# Reading a nanobody interface on a plant cystatin

A histidine, whose ring can both pack against neighbors and form hydrogen bonds, sits on a strand at this site on a cystatin domain-containing protein from the Heliantheae alliance. The binder is a nanobody, with three variable loops (CDR1 to CDR3) on a framework. All structures and binding changes here are computed by a model, not measured.

Target sequence: MISNYQTILLTMLIFCSGSIFGNEFPTFSDKTHVDKWRPMKNLTDTKMVEIGKFAVREHNSRDKTKLMFYKLVEGEIVEGYDTKYNLTITAKDGVCDNNIAKNYTALVVEEQFMKILHLVSFRGPI

Starting nanobody: QVQLQESGGGLVQPGGSLRLSCAASGTTISGNPLGWYRQAPGKERELVASISPSGRTYYAESVEGRFTISRDNVKNTLYLQMNSLKPEDTAMYYCRDYYTASWGQGTQVTVSS

In silico complex, binder last:
């Protein structure tokens, strides 16, 4: 109930705000700001792998974990004012003596001007 | 509904300082990457500075060493301290929350004698 409300607000906020000042195309972006996520074609692409590695490093720094990136399992891209990446990542937990790989999801934003990556969310294991 | 509201702009002489604020409502900015942008008349909007949730900061070359981005998660507010202001810093300044893809409405900074 409360989580559904927060989820709806976050979804509406993400879709509504992406075009207020940016481009001169606010109407079609705003009205159809259900940007179409598309699957990544190549999960071993160097840039995509580096984005996955960035997500794990940033998560480790923020949450003081020692996950080790292993591979990308799935990925989706949407291109708007900034580019967003929704990744499923396999990582190994280096804290415990077992090397069991688990899957995590990460949302990363690449801002358009300096191509700086920001980790927006990291969730798991799933 | 998420809203970002900038304040702190104004007219200042070259060499002066201003502190911009971006107050968020309808969301918490804790955990969100945030940025400041600016747009001068007749120019493209450009990134000025951004800050990660972990506190890592990034600056455009033109402002590095003069501007400082920071956040106060308790006050739910993003800041931009601007020192040693130059006429070329004259622009409309916007804040952005990368998680919600939100923009503020902007605050004008004018640096002129």

Numbering is sequential along each chain, rather than by an antibody scheme. Each round alters the running best, initially the starting nanobody, and is compared with it.

## Round 1

What follows from p.Ser52Asn/p.Tyr98Thr? CDR2's Ser52 grazes target Glu58 and His118, while CDR3's Tyr98 packs against target Asp82, Val109, Glu111 and His118.

Prediction: Computed binding goes down, and no reliable pose emerges. Threonine probably cannot cover the ring's broad footprint, though either replacement could be responsible.

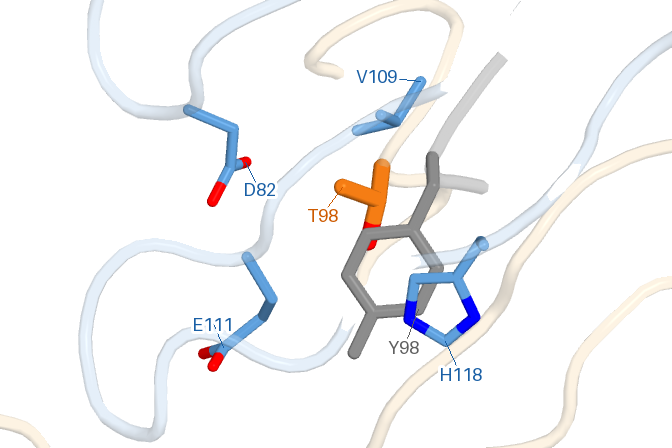
Binder p.Tyr98Thr (old side chain gray, new orange) with target Asp82, Val109, Glu111 and His118 (blue). Each close-up shows one of several predicted models, with close polar atoms joined by dashes; the description keeps to bonds found in a majority of the models.

## Round 2

Gly31 in CDR1 lightly brushes target Arg62 and Val120. How does p.Gly31Phe fare?

Prediction: The variant is predicted to bind more weakly, with an uncertain pose. Glycine's sparse contacts do not explain why.

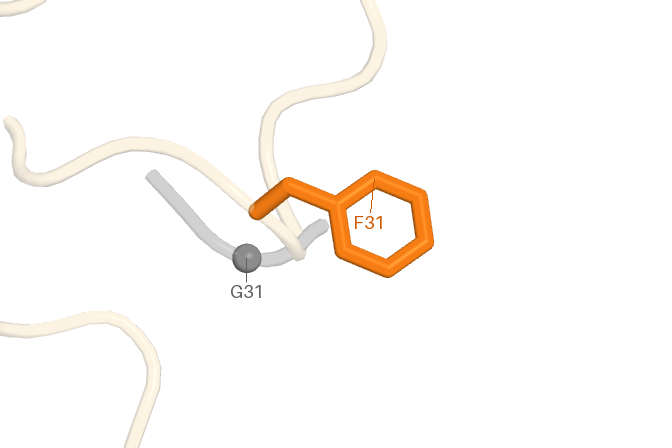
Binder p.Gly31Phe, with no target residue near enough to draw.

## Round 3

What does p.Tyr58Trp/p.Arg96Val do? CDR2's Tyr58 rests on target Ile116 and His118, and CDR3's Arg96 forms a salt bridge with target Asp82.

Prediction: Predicted binding is greatly reduced, and the binder cannot be placed confidently. Valine cannot form the salt bridge, a likely cost, but tryptophan's bulk may also matter.

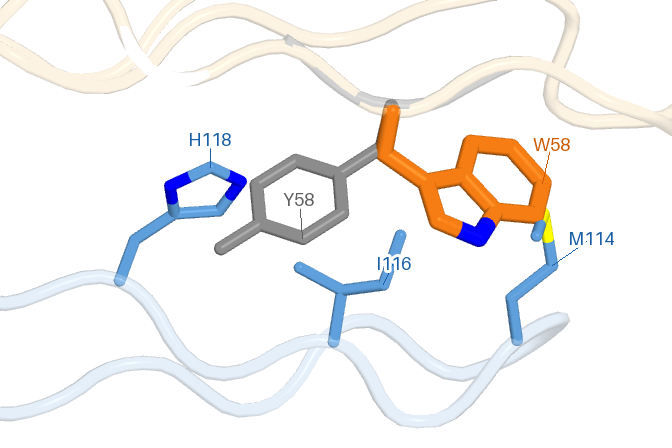
Overlay of binder p.Tyr58Trp with target Met114, Ile116 and His118.

## Round 4

Arg56 in CDR2 makes a salt bridge to Glu58 on the target's helix. What is the effect of p.Arg56Asn?

Prediction: Computed binding goes down, leaving the pose in doubt. Asparagine is shorter and neutral, so this lone replacement suggests that arginine's reach or charge matters.

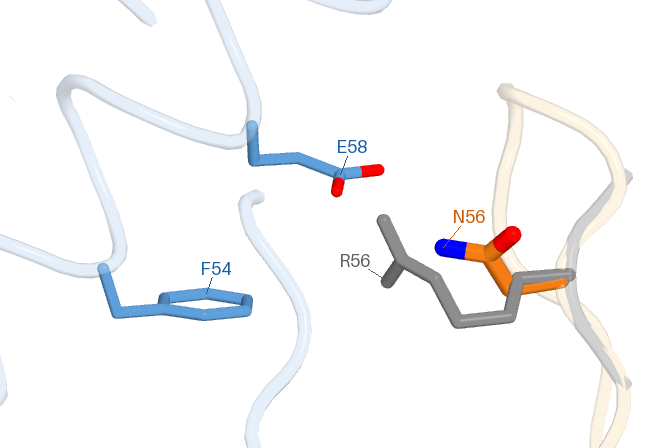
Overlay of binder p.Arg56Asn with target Phe54 and Glu58.

## Round 5

How does p.Tyr59Ile/p.Arg96Glu compare? CDR2's Tyr59 skims target Met114, and binder Arg96 pairs with target Asp82.

Prediction: The pair is strongly disfavored by the calculation and has no dependable pose. Glutamate would face a like charge on the target's loop, a plausible cause, although isoleucine's share is unknown.

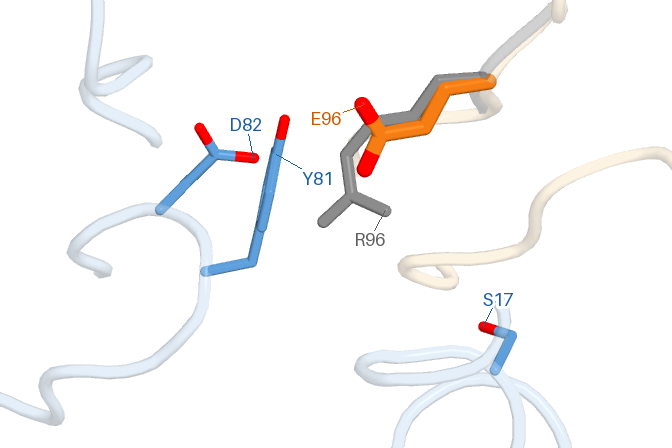
Overlay of binder p.Arg96Glu with target Ser17, Tyr81 and Asp82.

## Round 6

Binder Tyr58 lies against target Ile116 and His118, and CDR3's Ala101 just reaches target Lys84. What comes of p.Tyr58Lys/p.Ala101Arg?

Prediction: The variant is predicted to bind far more weakly, with no settled placement. Arginine may be repelled by the target's lysine, but the two replacements are not separated here.

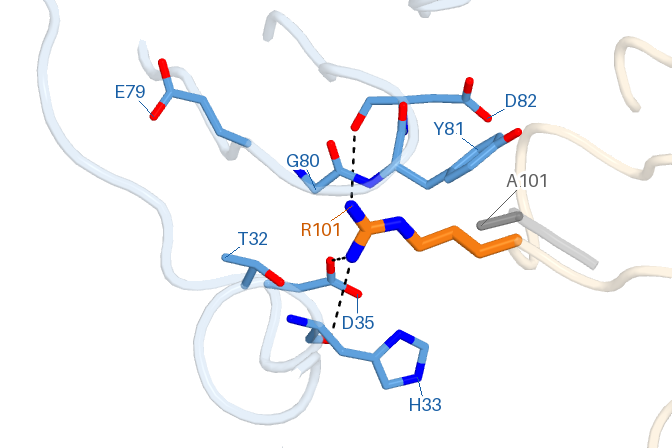
Binder p.Ala101Arg with target residues including Asp35, Glu79, Tyr81 and Asp82.

## Round 7

What about p.Ser52Arg/p.Ala101Val? Binder Ser52 has faint contact with target Glu58 and His118, as does binder Ala101 with target Lys84.

Prediction: Computed binding goes down sharply, and the pose is unreliable. Arginine might crowd the space serine occupies, but such light contacts establish no cause.

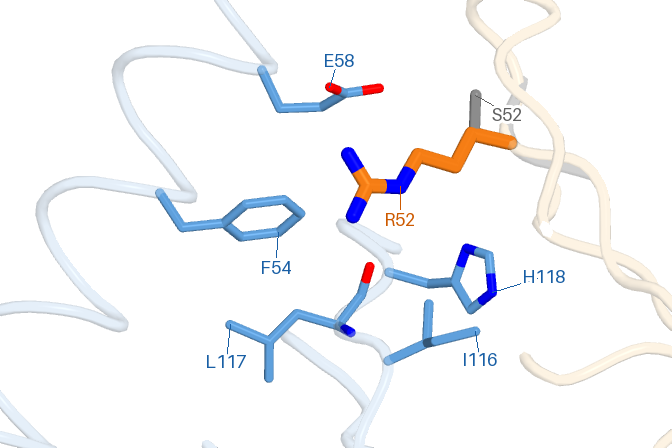
Overlay of binder p.Ser52Arg with target Glu58, Ile116 and His118.

## Round 8

CDR2's Ser50 hydrogen-bonds to target His118, and binder Tyr98 spans target Asp82, Val109, Glu111 and His118. How does p.Ser50Pro/p.Tyr98Arg fare?

Prediction: Predicted binding is much reduced, without a trustworthy pose. Proline may distort the binder's backbone, while flexible arginine may be a poor substitute for a flat ring.

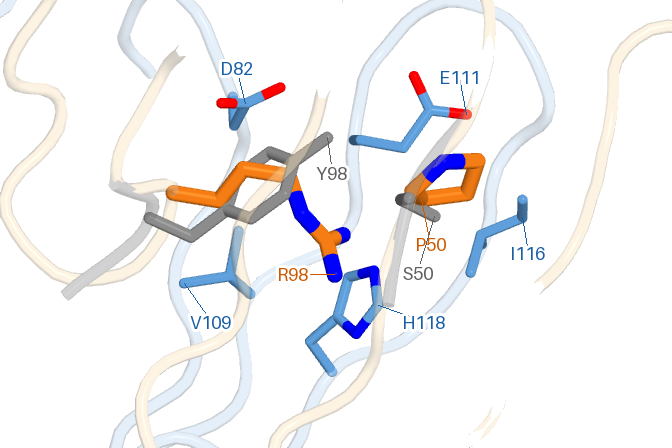
Overlay of binder p.Ser50Pro/p.Tyr98Arg with target Asp82, Val109, Glu111 and His118.

## Round 9

Tyr99 in CDR3 packs against Val120 on a target strand. What does p.Tyr99Ala do?

Prediction: Computed binding goes up, and this variant becomes the running best. Alanine only grazes target Val120, and the pose shifts. Removing the ring may let the binder settle better overall, so an existing contact is not necessarily a helpful one.

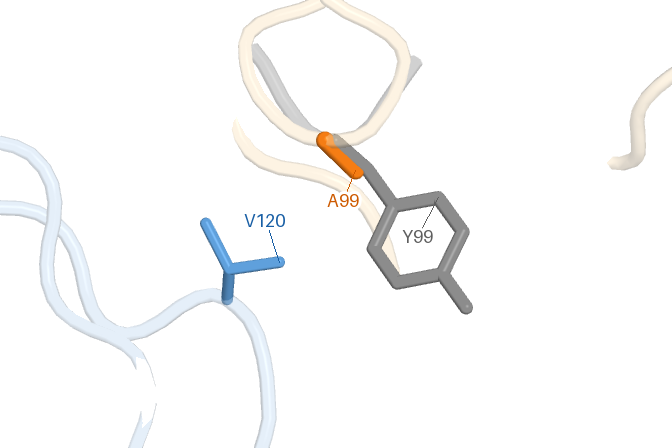
Overlay of binder p.Tyr99Ala with target Val120.

## Round 10

What follows from p.Pro33Leu/p.Tyr58Leu? CDR1's Pro33 sits against target His118 and Val120, and binder Tyr58 against target Ile116 and His118.

Prediction: The calculation heavily disfavors the pair and finds no convincing pose. Both replacements alter the packing around the target's histidine, where shape may count for more than hydrophobicity alone.

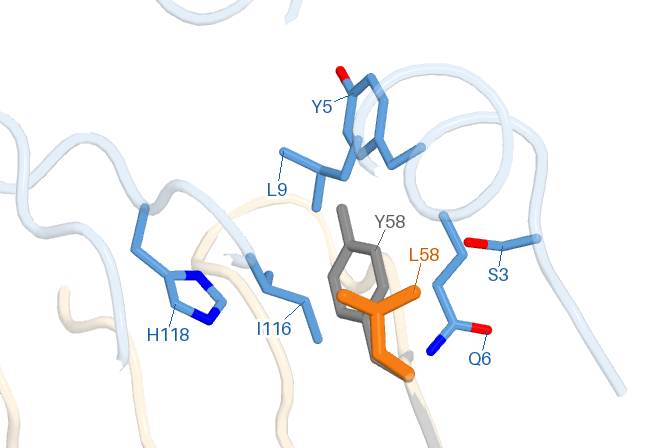
Overlay of binder p.Tyr58Leu with target residues including Ile116 and His118.

## Round 11

Binder Pro33 meets target His118 and Val120, while binder Tyr98 now covers target Asp82, Val109 and His118. How does p.Pro33Thr/p.Tyr98Thr compare?

Prediction: The variant is predicted to bind much more weakly, and its placement is uncertain. Losing both rings probably leaves the target's histidine poorly supported, though their contributions cannot be separated.

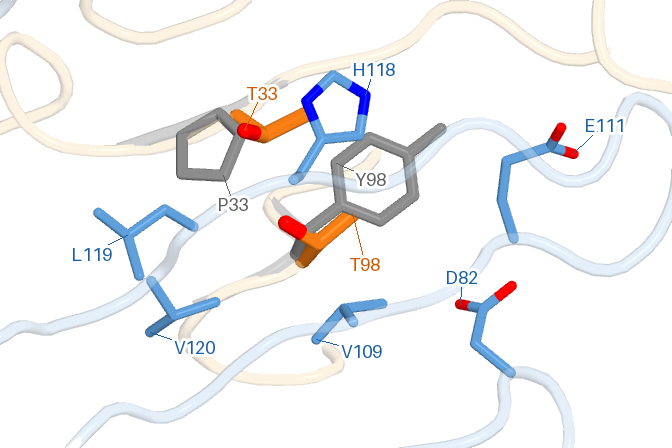
Overlay of binder p.Pro33Thr/p.Tyr98Thr with target Asp82, Val109, His118 and Val120.

## Round 12

Binder Arg96 still bridges to target Asp82. What is the effect of p.Arg96Pro?

Prediction: Computed binding goes down steeply, with no reliable pose. Proline may strain the backbone, but valine and glutamate here also accompany large losses, pointing to the missing salt bridge as a shared cause.

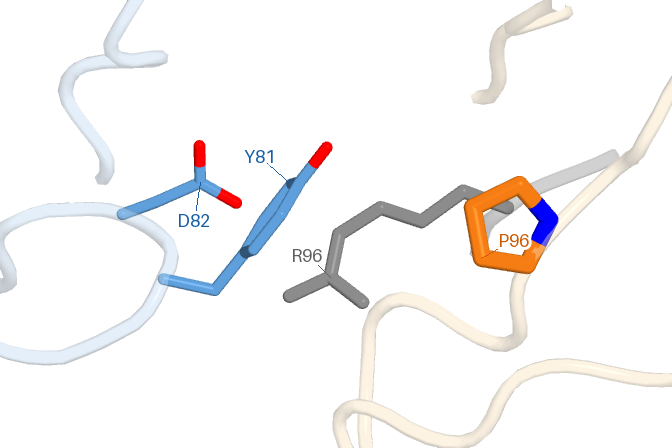
Overlay of binder p.Arg96Pro with target Tyr81 and Asp82.

## Round 13

What does p.Tyr59Ala/p.Ala101Arg do? Binder Tyr59 brushes target Met114, and binder Ala101 brushes target Lys84.

Prediction: Predicted binding is greatly reduced, and the pose is doubtful. Repulsion between arginine and the target's lysine would fit round 6 too, although the binder may also need its tyrosine for structural support.

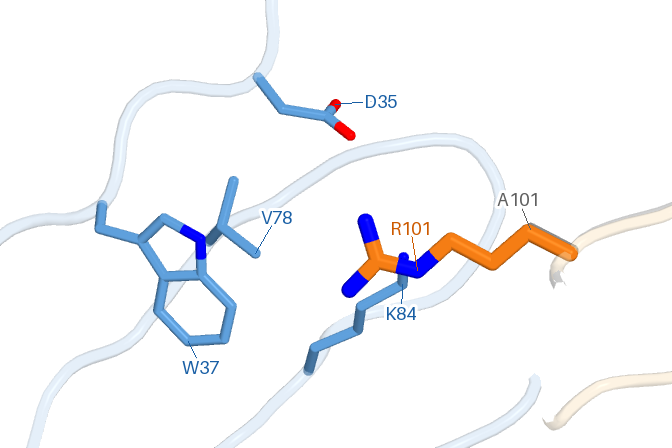
Overlay of binder p.Ala101Arg with target Asp35, Trp37, Val78 and Lys84.

## Round 14

Binder Ser50 hydrogen-bonds to target His118, and binder Tyr58 packs against target Ile116 and His118. What comes of p.Ser50Thr/p.Tyr58Phe?

Prediction: Predicted binding is essentially unchanged, so the running best stays. In a shifted pose, Thr50 packs against target His118 in place of the hydrogen bond, and Phe58 keeps the Ile116 contact. Neither that bond nor the tyrosine's hydroxyl appears essential.

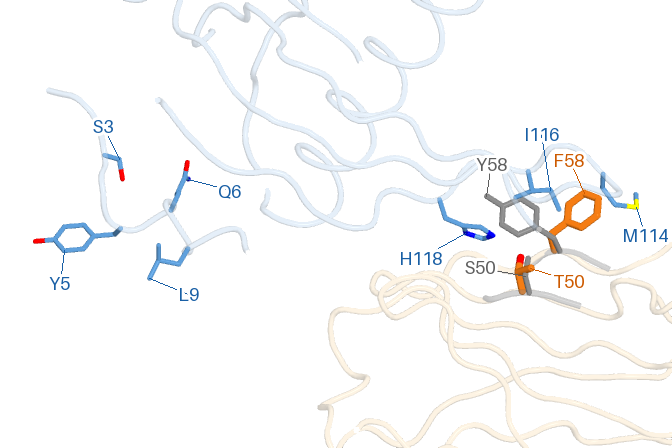
Binder p.Ser50Thr/p.Tyr58Phe with target residues including Met114, Ile116 and His118.

## Round 15

How does p.Tyr58Lys/p.Ala101Glu fare? Binder Tyr58 rests on target Ile116 and His118, while binder Ala101 hardly reaches target Lys84.

Prediction: The pair is favored by the calculation and joins the running best. Glu101 packs against target Lys84 and forms a salt bridge with it, while Lys58 lies against target Ile116. The pose shifts, and binder Ser50 loses its hydrogen bond to target His118.

The contrast with round 6, which pairs the same lysine with arginine, suggests that charge at binder position 101 matters. That comparison is imperfect, because Ala99 is now present too.

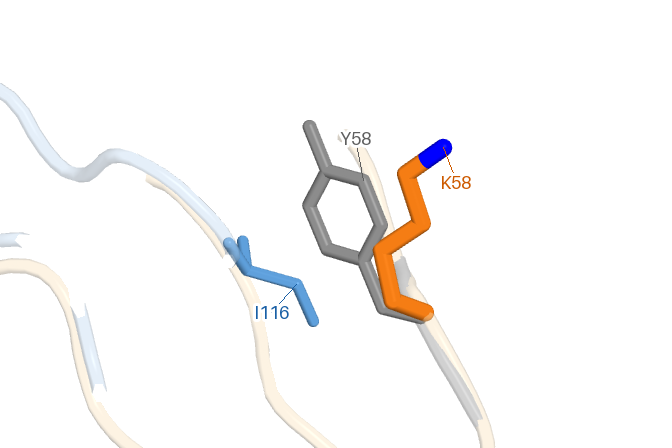
Overlay of binder p.Tyr58Lys with target Ile116.

## Round 16

In CDR2, Pro53 packs against target Arg62, and Ser54 hydrogen-bonds to target Glu58. What follows from p.Pro53Ser/p.Ser54Val?

Prediction: The variant is predicted to bind more tightly and becomes the running best. Val54 packs against target Ser61 and Arg62, Ser53 skims target Glu58, Arg62 and Leu119, and binder Tyr98 regains contact with target Glu111. Packing against the helix may outweigh the lost hydrogen bond, though neither replacement is tested alone.

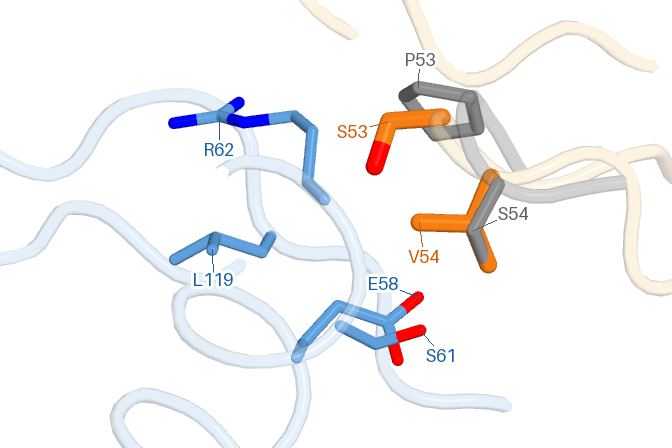
Binder p.Pro53Ser/p.Ser54Val with target Glu58, Ser61, Arg62 and Leu119.

## Round 17

What about p.Pro33Glu/p.Ser53Thr? Binder Pro33 sits against target His118, and binder Ser53 lightly touches target Glu58, Arg62 and Leu119.

Prediction: Computed binding goes down substantially, with no credible pose. A flexible, charged side chain probably cannot reproduce proline's compact fit, though threonine may contribute.

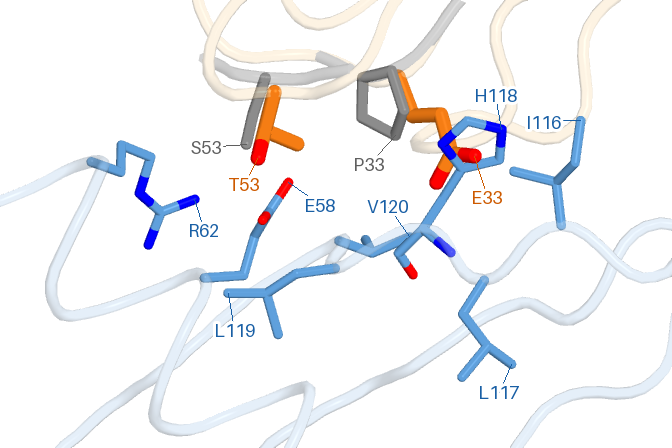
Overlay of binder p.Pro33Glu/p.Ser53Thr with target Glu58, Arg62, His118 and Leu119.

## Round 18

Binder Gly31 grazes target Arg62, and CDR2's Thr57 has no consistent target contact. What does p.Gly31Phe/p.Thr57Ala do?

Prediction: Predicted binding is about level, and the running best is retained. Phe31 packs against target Arg62, Ala57 has no lasting contact, and binder Ser52 gains a hydrogen bond to target Glu58. The added contacts bring no clear benefit, and the contrast with round 2 suggests that phenylalanine's effect depends on the surrounding design.

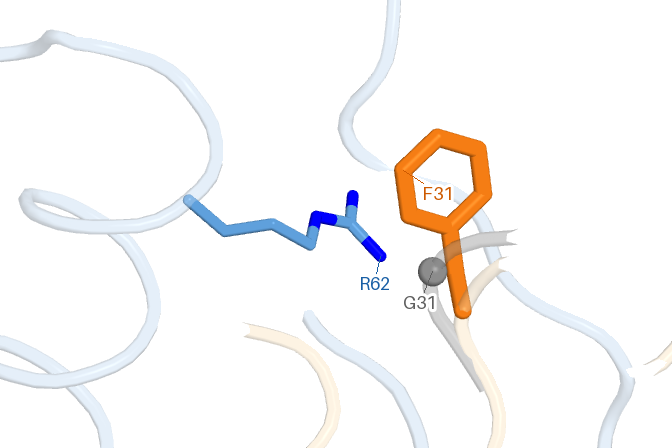
Binder p.Gly31Phe with target Arg62.

## Round 19

How does p.Pro33Gln/p.Ser53Pro compare? Binder Pro33 packs against target His118, while binder Ser53 brushes target Glu58, Arg62 and Leu119.

Prediction: The pair is strongly disfavored by the calculation, and its pose is unresolved. Earlier designs accommodate Pro53, so suspicion falls on losing Pro33, although proline beside Val54 could behave differently.

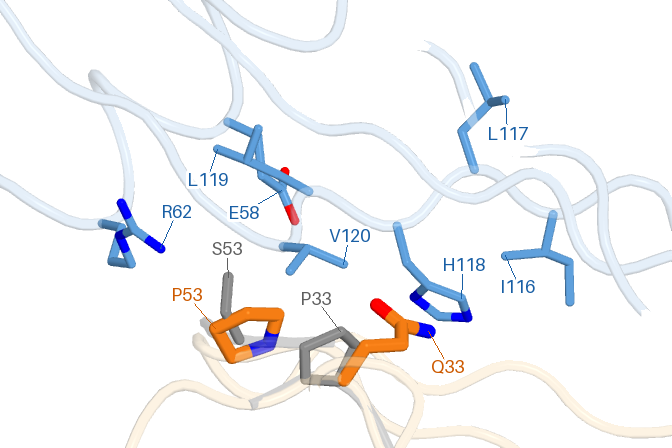
Overlay of binder p.Pro33Gln/p.Ser53Pro with target Glu58, Arg62, His118 and Leu119.

## What the predictions favor

The overall best comes from round 16 and carries p.Pro53Ser/p.Ser54Val/p.Tyr58Lys/p.Tyr99Ala/p.Ala101Glu. It is predicted to bind far more tightly than the starting nanobody, with a confidently modelled interface.

Final nanobody: QVQLQESGGGLVQPGGSLRLSCAASGTTISGNPLGWYRQAPGKERELVASISSVGRTKYAESVEGRFTISRDNVKNTLYLQMNSLKPEDTAMYYCRDYATESWGQGTQVTVSS

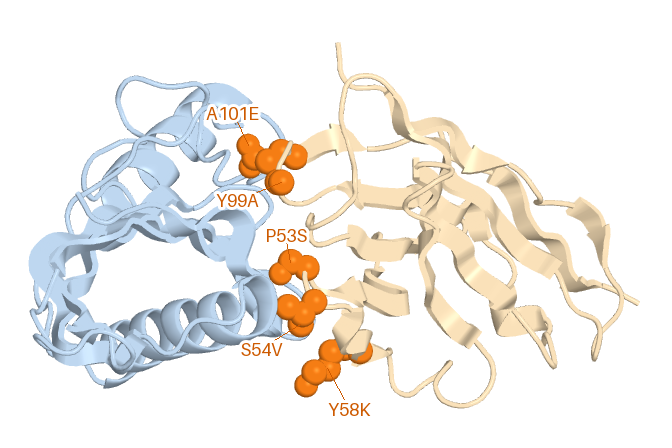
The final complex, with the target pale blue, the binder pale orange and side chains that differ from the start as orange spheres.

The predictions favor complementary charges: binder Arg56 opposite target Glu58, Arg96 opposite target Asp82, and Glu101 opposite target Lys84. Both arginines are supported by single replacements, while the glutamate's value is inferred from a pair.

Around target His118, they favor the rings of binder Pro33 and Tyr98, the latter also reaching target Glu111. Every variant lacking either is disfavored, though each includes a second replacement. In the binder's framework, Tyr37 meets target Phe113, Leu47 meets target Glu111, Phe113 and Met114, and Trp103 meets target Tyr81. These hydrophobic side chains go untested.

Elsewhere on the binder, the calculation favors small alanine at 99 and, as a pair, Ser53 with Val54 against the target's helix. Position 58 can meet target Ile116 with an aromatic ring or lysine's long chain. The changes to avoid, on these predictions, are removing either bridging arginine, stripping the rings from around target His118, and placing a positive charge opposite target Lys84.